Side-chain replacements in an antibody Fv against acylphosphatase

The target is a bacterial acylphosphatase: MHDHFPAETQHIARRAWRVRGRVQGVGFRAFVQRHGRALGLVGWAQNLPDGSVEVVAEGAPETLALLRDYLQQGPRWAVVTAVEEIPPPADLGHARHDFVIR

The starting Fv, with its heavy and light chains each numbered sequentially: VH: EVQLVQSGAEVKKPGESLKISCKGSGYNFLLTYMGWVRQMPGKGLEWMGDIEPFLLDTTYSEKFKVQVTISADKSISTAYLQWSSLKASDTAMYYCARDKKSVSGGEQVVDDYWGQGTLVTVSS VL: DIVMTQTPLSLSVTPGQPASISCRSSQSLLADNGNNLVHWYLQKPGQSPQLLIYKASNRASGVPDRFSGSGSGTDFTLKISRVEAEDVGVYYCSQVFQKPETFGQGTKVEIK

This is the structural model for those sequences.
Amino acid sequence: MHDHFPAETQHIARRAWRVRGRVQGVGFRAFVQRHGRALGLVGWAQNLPDGSVEVVAEGAPETLALLRDYLQQGPRWAVVTAVEEIPPPADLGHARHDFVIR
Amino acid sequence: EVQLVQSGAEVKKPGESLKISCKGSGYNFLLTYMGWVRQMPGKGLEWMGDIEPFLLDTTYSEKFKVQVTISADKSISTAYLQWSSLKASDTAMYYCARDKKSVSGGEQVVDDYWGQGTLVTVSS
Amino acid sequence: DIVMTQTPLSLSVTPGQPASISCRSSQSLLADNGNNLVHWYLQKPGQSPQLLIYKASNRASGVPDRFSGSGSGTDFTLKISRVEAEDVGVYYCSQVFQKPETFGQGTKVEIK
């Protein structure tokens, strides 16, 4: 028997971004983690050596779009100058069940 | 059109509590910090703190951190400023202000729209 | 806290003449993307503040082109090329470079 009501089956996507600006040392990764968790996303936020933050997230496309909007905002005292979409990784490894800081 | 509408003027006595409101409309309330600014009679502007309305995270100026509580009700797009025990020195005009952020056009944290102000008078 | 110091604190201007207001910060407000995180507001008598200039030099929507901002680092200037009666009020600079947001003392502009 097939369920013809839309079970809340969510189409799952994976997206990744590089966030540039004054975004390290300002609580950016914690901001991303808390928003990602509240949006029901899994993935990570990671400082990169060039001063940017890598964000990888997996979940419903509409919540991924909301996360991207929050990346453009950042914590109040971050200075976000760019949010560039980048190819996501092939799998999330240890982050497949939570949104973590790396 | 963006509007920030604040609750009306208040006349209170020292020791009383008070909660004033700021309702935002015409934009996505959950994507924009809401700040509070005090202006004492005849004085300049003082940032008191702000709230990120999605997670309800607050940030306070050290001066105001134990004096007031900032909160929001995201279901009605409303931010609040409240005192548990008012002092005469709390007599002032209080403004809410929206913080606009954008990566396009180069805009950062900017108080681009302000409420009309709420006059709070605390006198014996 | 970053201190914002405005000069003058009061300015009396003949209509149609220029006005210039200085704002100096206690540390550089220049971000690594080249933006100066300084804003200018006008509070007209009996009104809430309104944004005039953001990031030192960009006019906000609806602001007449007689208003201009300039400066970099620690020294910033707001200029009004021809002061009109509707320009009276108190002008504030502010910084949003780091917590807490701080404002200058204000410059009261009057018509004489």

Nothing here is measured in an experiment; the structures and the effects on binding are computed predictions.

Q: Does heavy L31Y give this binder better predicted affinity than the starting design has?

A: No, about equal affinity, so the starting design stays. In CDR-H1, heavy L31 rests against target D69 and Y70, and its backbone hydrogen-bonds to target Q73. Tyrosine keeps the Y70 contact and that bond but leaves D69, while heavy L30 and Y33 lose their contacts with target Y70 and Q73, respectively. A larger, aromatic side chain seems tolerated here.

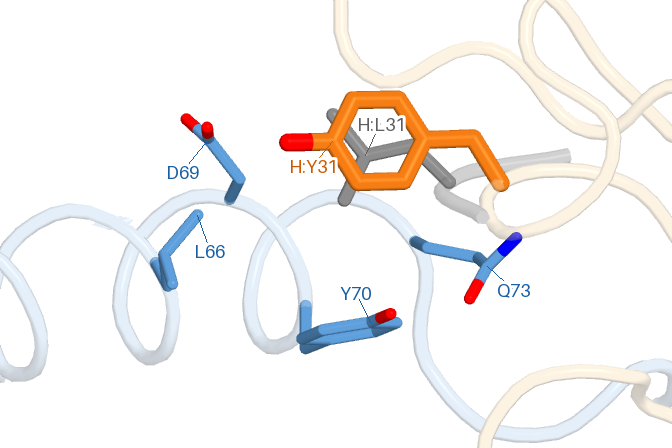
Heavy L31Y, with the old side chain in gray, the new one in orange, and target L66, D69, Y70 and Q73 in blue. These views use one predicted model apiece and draw its polar contacts as dashes; the discussion ignores those that don't recur across predictions.

Q: Is the heavy V103S variant predicted to bind more tightly or more loosely than the best design so far?

A: Neither; it is expected to bind about as well, and valine stays. Heavy V103 in CDR-H3 leans on target Q72, whereas the smaller, polar serine finds no lasting partner. That packing apparently contributes little in this design.

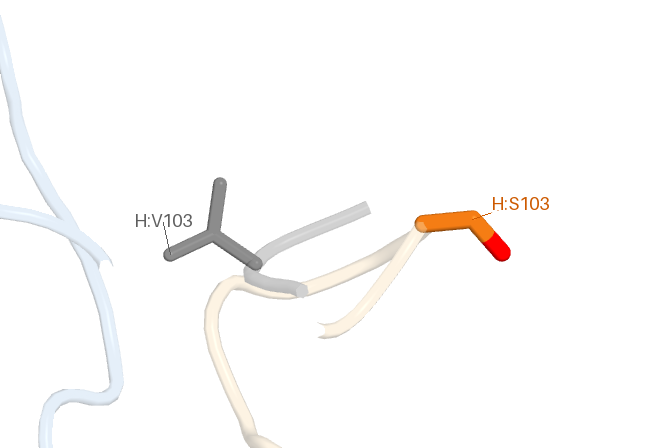
Heavy V103S, with the old binder overlaid on the new pose and no target residue near enough to draw.

Q: Does heavy L31N favor or disfavor predicted binding?

A: It disfavors it, and leucine stays. Asparagine gives up leucine's contacts with target D69, Y70 and Q73. Other contacts go too, including the hydrogen bond from heavy E52 to target H35, although new packing appears at target R22, R34 and V79. Since tyrosine is tolerated, the position probably needs enough nonpolar bulk to reach target Y70.

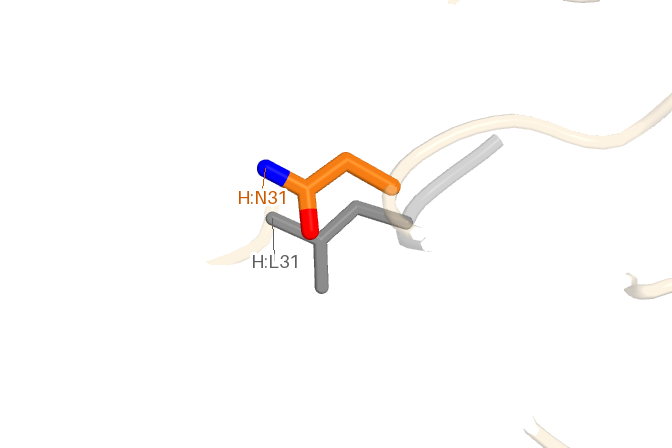
Heavy L31N, with the old binder overlaid on the new pose and no target residue near enough to draw.

Q: Would the heavy D99L variant be expected to bind more weakly or more strongly than the best design so far?

A: More strongly, most likely, and the replacement is carried forward. Heavy D99 in CDR-H3 lies against target R76 and forms a salt bridge with it; leucine keeps only the packing. Heavy D50 and light E101 already pair with this arginine, so another acid may cost more to strip of water than it repays. Leucine can cover the arginine's hydrocarbon stem without that cost.

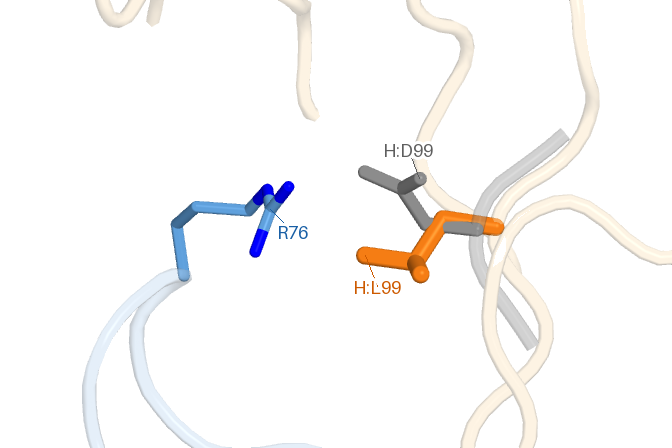
Heavy D99L beside target R76.

Q: Predicted gain, loss or no change from heavy F54Q?

A: Loss, so phenylalanine stays. Heavy F54 in CDR-H2 fills a helical patch made of target H35, A38, L39 and Y70. Glutamine still reaches H35 and Y70 but misses the nonpolar A38 and L39, and heavy E52 loses its hydrogen bond to target H35. The patch seems to prefer a broad hydrophobic ring to a flexible amide.

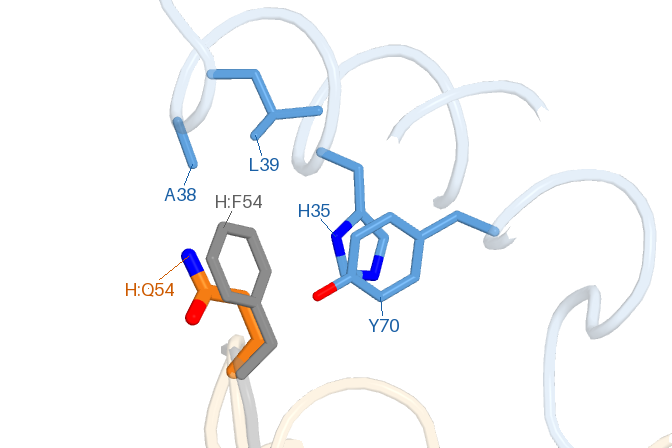
Heavy F54Q with target H35, A38, L39 and Y70.

Q: Does heavy F54P give better predicted affinity than the best design so far has?

A: No, far poorer affinity, and it is set aside. Of the patch that phenylalanine covers, proline only grazes target Y70. Heavy L30 and L31 also lose hold of Y70, and heavy Y33 leaves target Q73, though heavy D57 gains packing against target R34. Proline is shorter than glutamine and constrains the backbone, which may explain the larger loss.

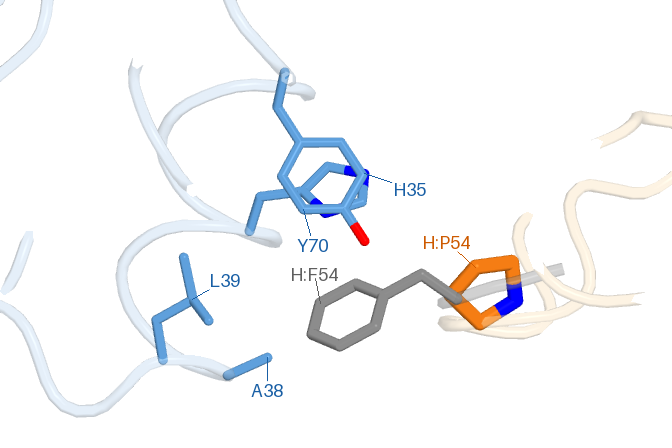
Heavy F54P with target H35, A38, L39 and Y70.

Q: Is the heavy T32E variant modelled as binding more tightly or more loosely than the best design so far?

A: Neither; the prediction is about the same, and threonine stays. Both side chains at this CDR-H1 position merely brush target Q73. With so little contact, the added negative charge probably has little to act on.

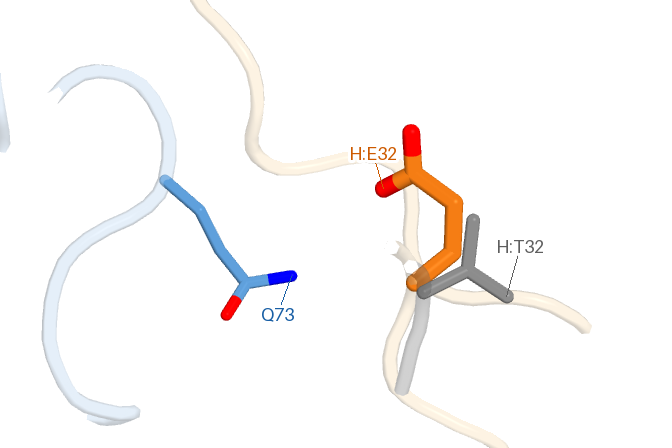
Heavy T32E near target Q73.

Q: Is light V96A computed to favor or disfavor binding?

A: It favors it, and joins heavy D99L in the best design so far. Light V96 in CDR-L3 only skims target W77, and alanine is likewise at the fringe of target R76 and W77. The new packing appears elsewhere, between heavy T59 and target W77 and between light F97 and target V79. The smaller side chain may let the surrounding residues settle closer to the target.

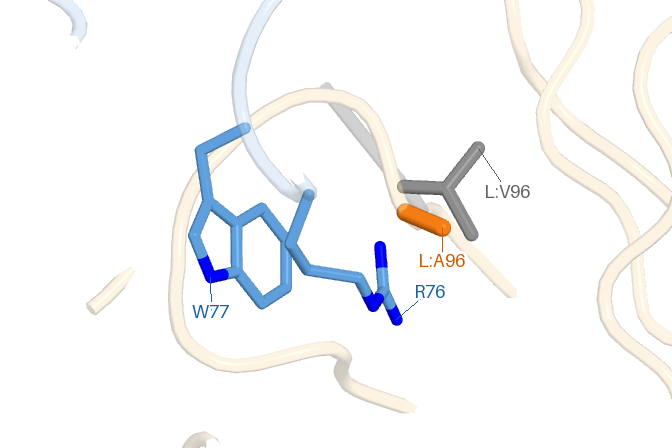
Light V96A near target R76 and W77.

Q: Would the heavy L99R variant be expected to bind more weakly or more strongly than the best design so far?

A: Much more weakly, most likely, so leucine stays. Where leucine sits snugly against target R76, arginine makes only glancing contact with R76 and W77. Heavy Y33 loses its hydrogen bonds to the backbone of target G74 and R76, and heavy T59 leaves target W77. Repulsion between the arginines is a plausible cause. Of the residues tried here, the neutral one fares best and the positive one worst.

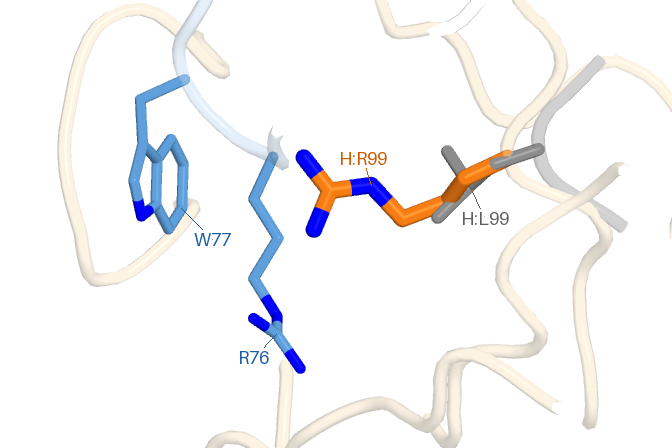
Heavy L99R with target R76 and W77.

Q: Predicted gain, loss or no change from light P100L?

A: A large loss, and proline stays. Light P100 in CDR-L3 hardly reaches target W77, and leucine has no stable contact at all. Meanwhile the framework residue heavy W47 comes away from target W77, and light E101 loses its salt bridge to target R76. Proline's rigid ring probably holds the loop in a shape that lets these neighbors engage the target.

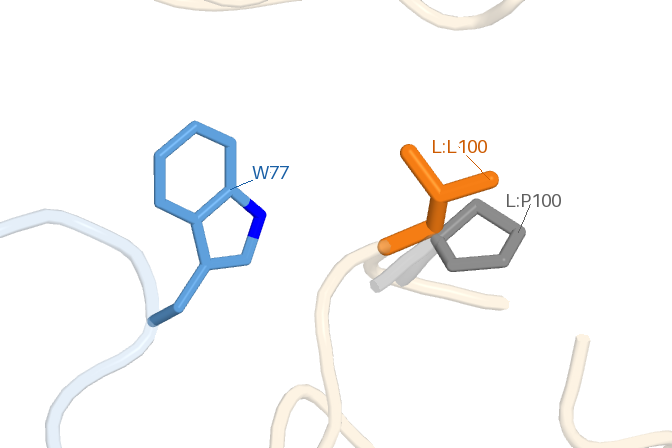
Light P100L near target W77.

Q: Does heavy D50R give better predicted affinity than the best design so far has?

A: No, far poorer affinity, so aspartate stays. Heavy D50 in CDR-H2 presses against target R76 and forms a salt bridge with it. With arginine, the binder cannot be placed reliably on the target, so there are no new contacts to interpret. The likely trouble is that a complementary charge becomes a bulky, repelling one.

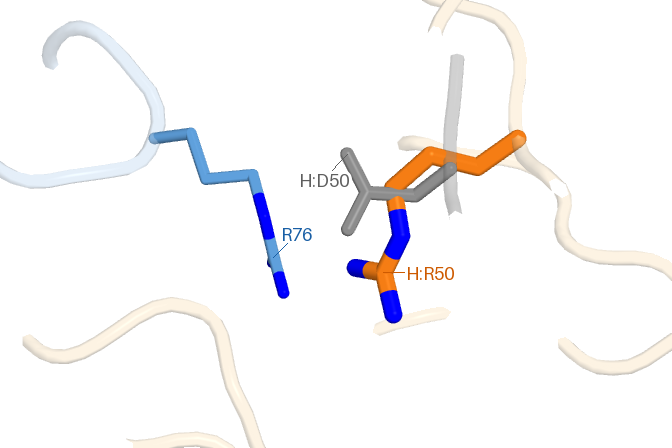
Heavy D50R with target R76.

Q: Is the light E101D variant predicted to bind more tightly or more loosely than the best design so far?

A: More tightly, and the replacement is carried forward. Light E101 in CDR-L3 forms a salt bridge with target R76; aspartate, one methylene shorter, keeps it and adds a hydrogen bond to target W77. Heavy E52, V103 and Q108 gain contacts with target H35, Q72 and V79, respectively, while heavy Y33, light N33 and light F97 give up contacts with target G74, T81 and V79. The shorter acid seems to fit this target loop better.

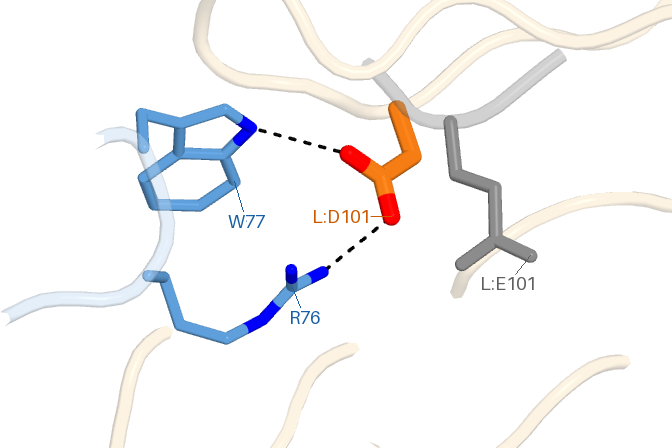
Light E101D with target R76 and W77.

Q: Does light A31Q favor or disfavor predicted binding?

A: It strongly disfavors it, and alanine stays. Light A31 in CDR-L1 tucks against target R22, whereas glutamine lies against target V79 instead. Heavy E52 and T59 lose their packing against target H35 and W77, and heavy K101 changes how it hydrogen-bonds to target Q73. Such scattered changes suggest that the longer side chain nudges the whole binder out of position.

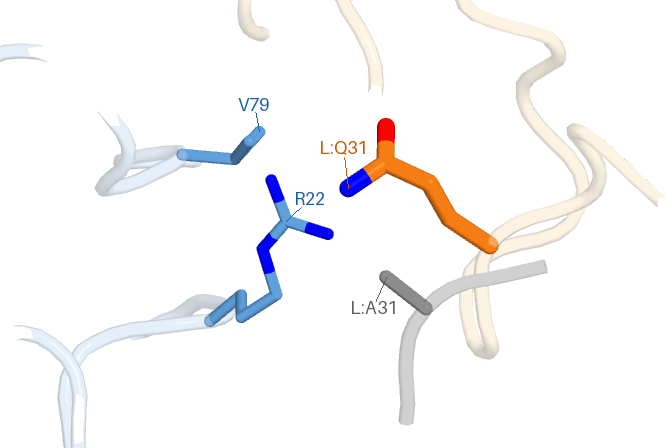
Light A31Q with target R22 and V79.

Q: Would the heavy E107Y variant be expected to bind more weakly or more strongly than the best design so far?

A: Much more weakly, most likely, so glutamate stays. Heavy E107 in CDR-H3 only brushes target V80 and T81. Tyrosine makes firmer contact with V80, but the backbones of heavy K101 and V103 lose their hydrogen bonds to target Q73 and Q72, and heavy E52 stops packing against target H35. Making room for the ring may displace the loop, at a cost greater than the new contact is worth.

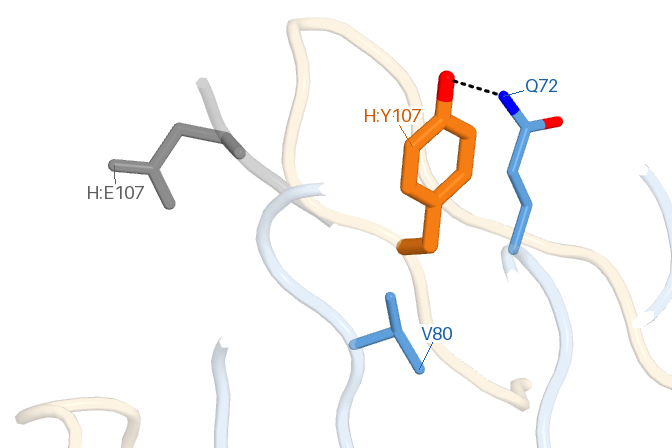
Heavy E107Y with target Q72 and V80, the old binder overlaid on the new pose.

Q: Predicted gain, loss or no change from heavy Q108A?

A: A large loss, and glutamine stays. Heavy Q108 in CDR-H3 rests on target V79, while alanine keeps no steady hold on the target. Heavy E52, K101 and V103 lose the same contacts as in the previous trial, although heavy K101 now bonds to the backbone of target Q73 and light N33 meets target T81. Glutamine's reach probably helps brace the loop against the target strand.

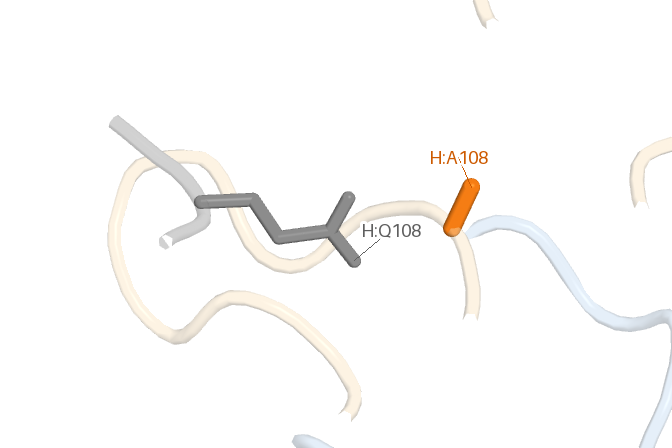
Heavy Q108A, with the old binder overlaid on the new pose and no target residue near enough to draw.

The best design overall carries heavy D99L, light V96A and light E101D. It is predicted to bind far better than the starting design, and its interface is modelled with confidence. Its sequence is: VH: EVQLVQSGAEVKKPGESLKISCKGSGYNFLLTYMGWVRQMPGKGLEWMGDIEPFLLDTTYSEKFKVQVTISADKSISTAYLQWSSLKASDTAMYYCARLKKSVSGGEQVVDDYWGQGTLVTVSS VL: DIVMTQTPLSLSVTPGQPASISCRSSQSLLADNGNNLVHWYLQKPGQSPQLLIYKASNRASGVPDRFSGSGSGTDFTLKISRVEAEDVGVYYCSQAFQKPDTFGQGTKVEIK

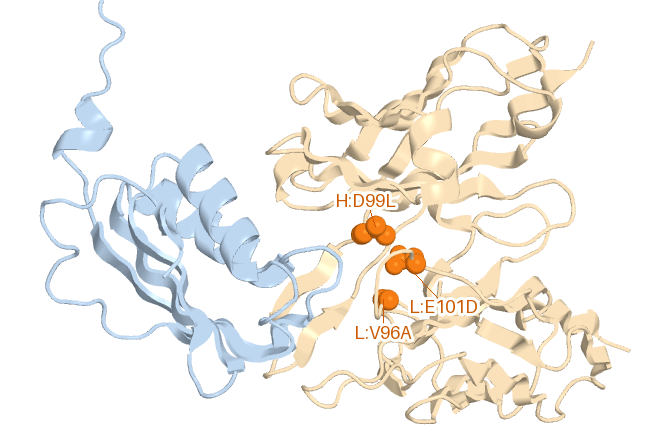
The whole final complex, with the target in pale blue, the binder in pale orange, and heavy L99, light A96 and light D101 as orange spheres.

The predictions favor a binder built around target R76 and W77. The arginine is best met by acids at heavy 50 and light 101, with aspartate preferred to glutamate at the latter, and by a nonpolar leucine at heavy 99. Heavy W47, heavy T59 and light K99 surround the tryptophan, apparently helped by a small residue at light 96 and proline at light 100.

On the target's helices, the predictions favor a hydrophobic ring at heavy 54 and a sizeable, largely nonpolar side chain at heavy 31. Along its strands, they favor a small residue at light 31 against target R22 and glutamine at heavy 108 against target V79. Heavy 32 and 103 tolerate the replacements tried.

They disfavor positive charge beside target R76, short or polar replacements at heavy 54, asparagine at heavy 31, added bulk at light 31 or heavy 107, shortening heavy Q108, and removing light P100.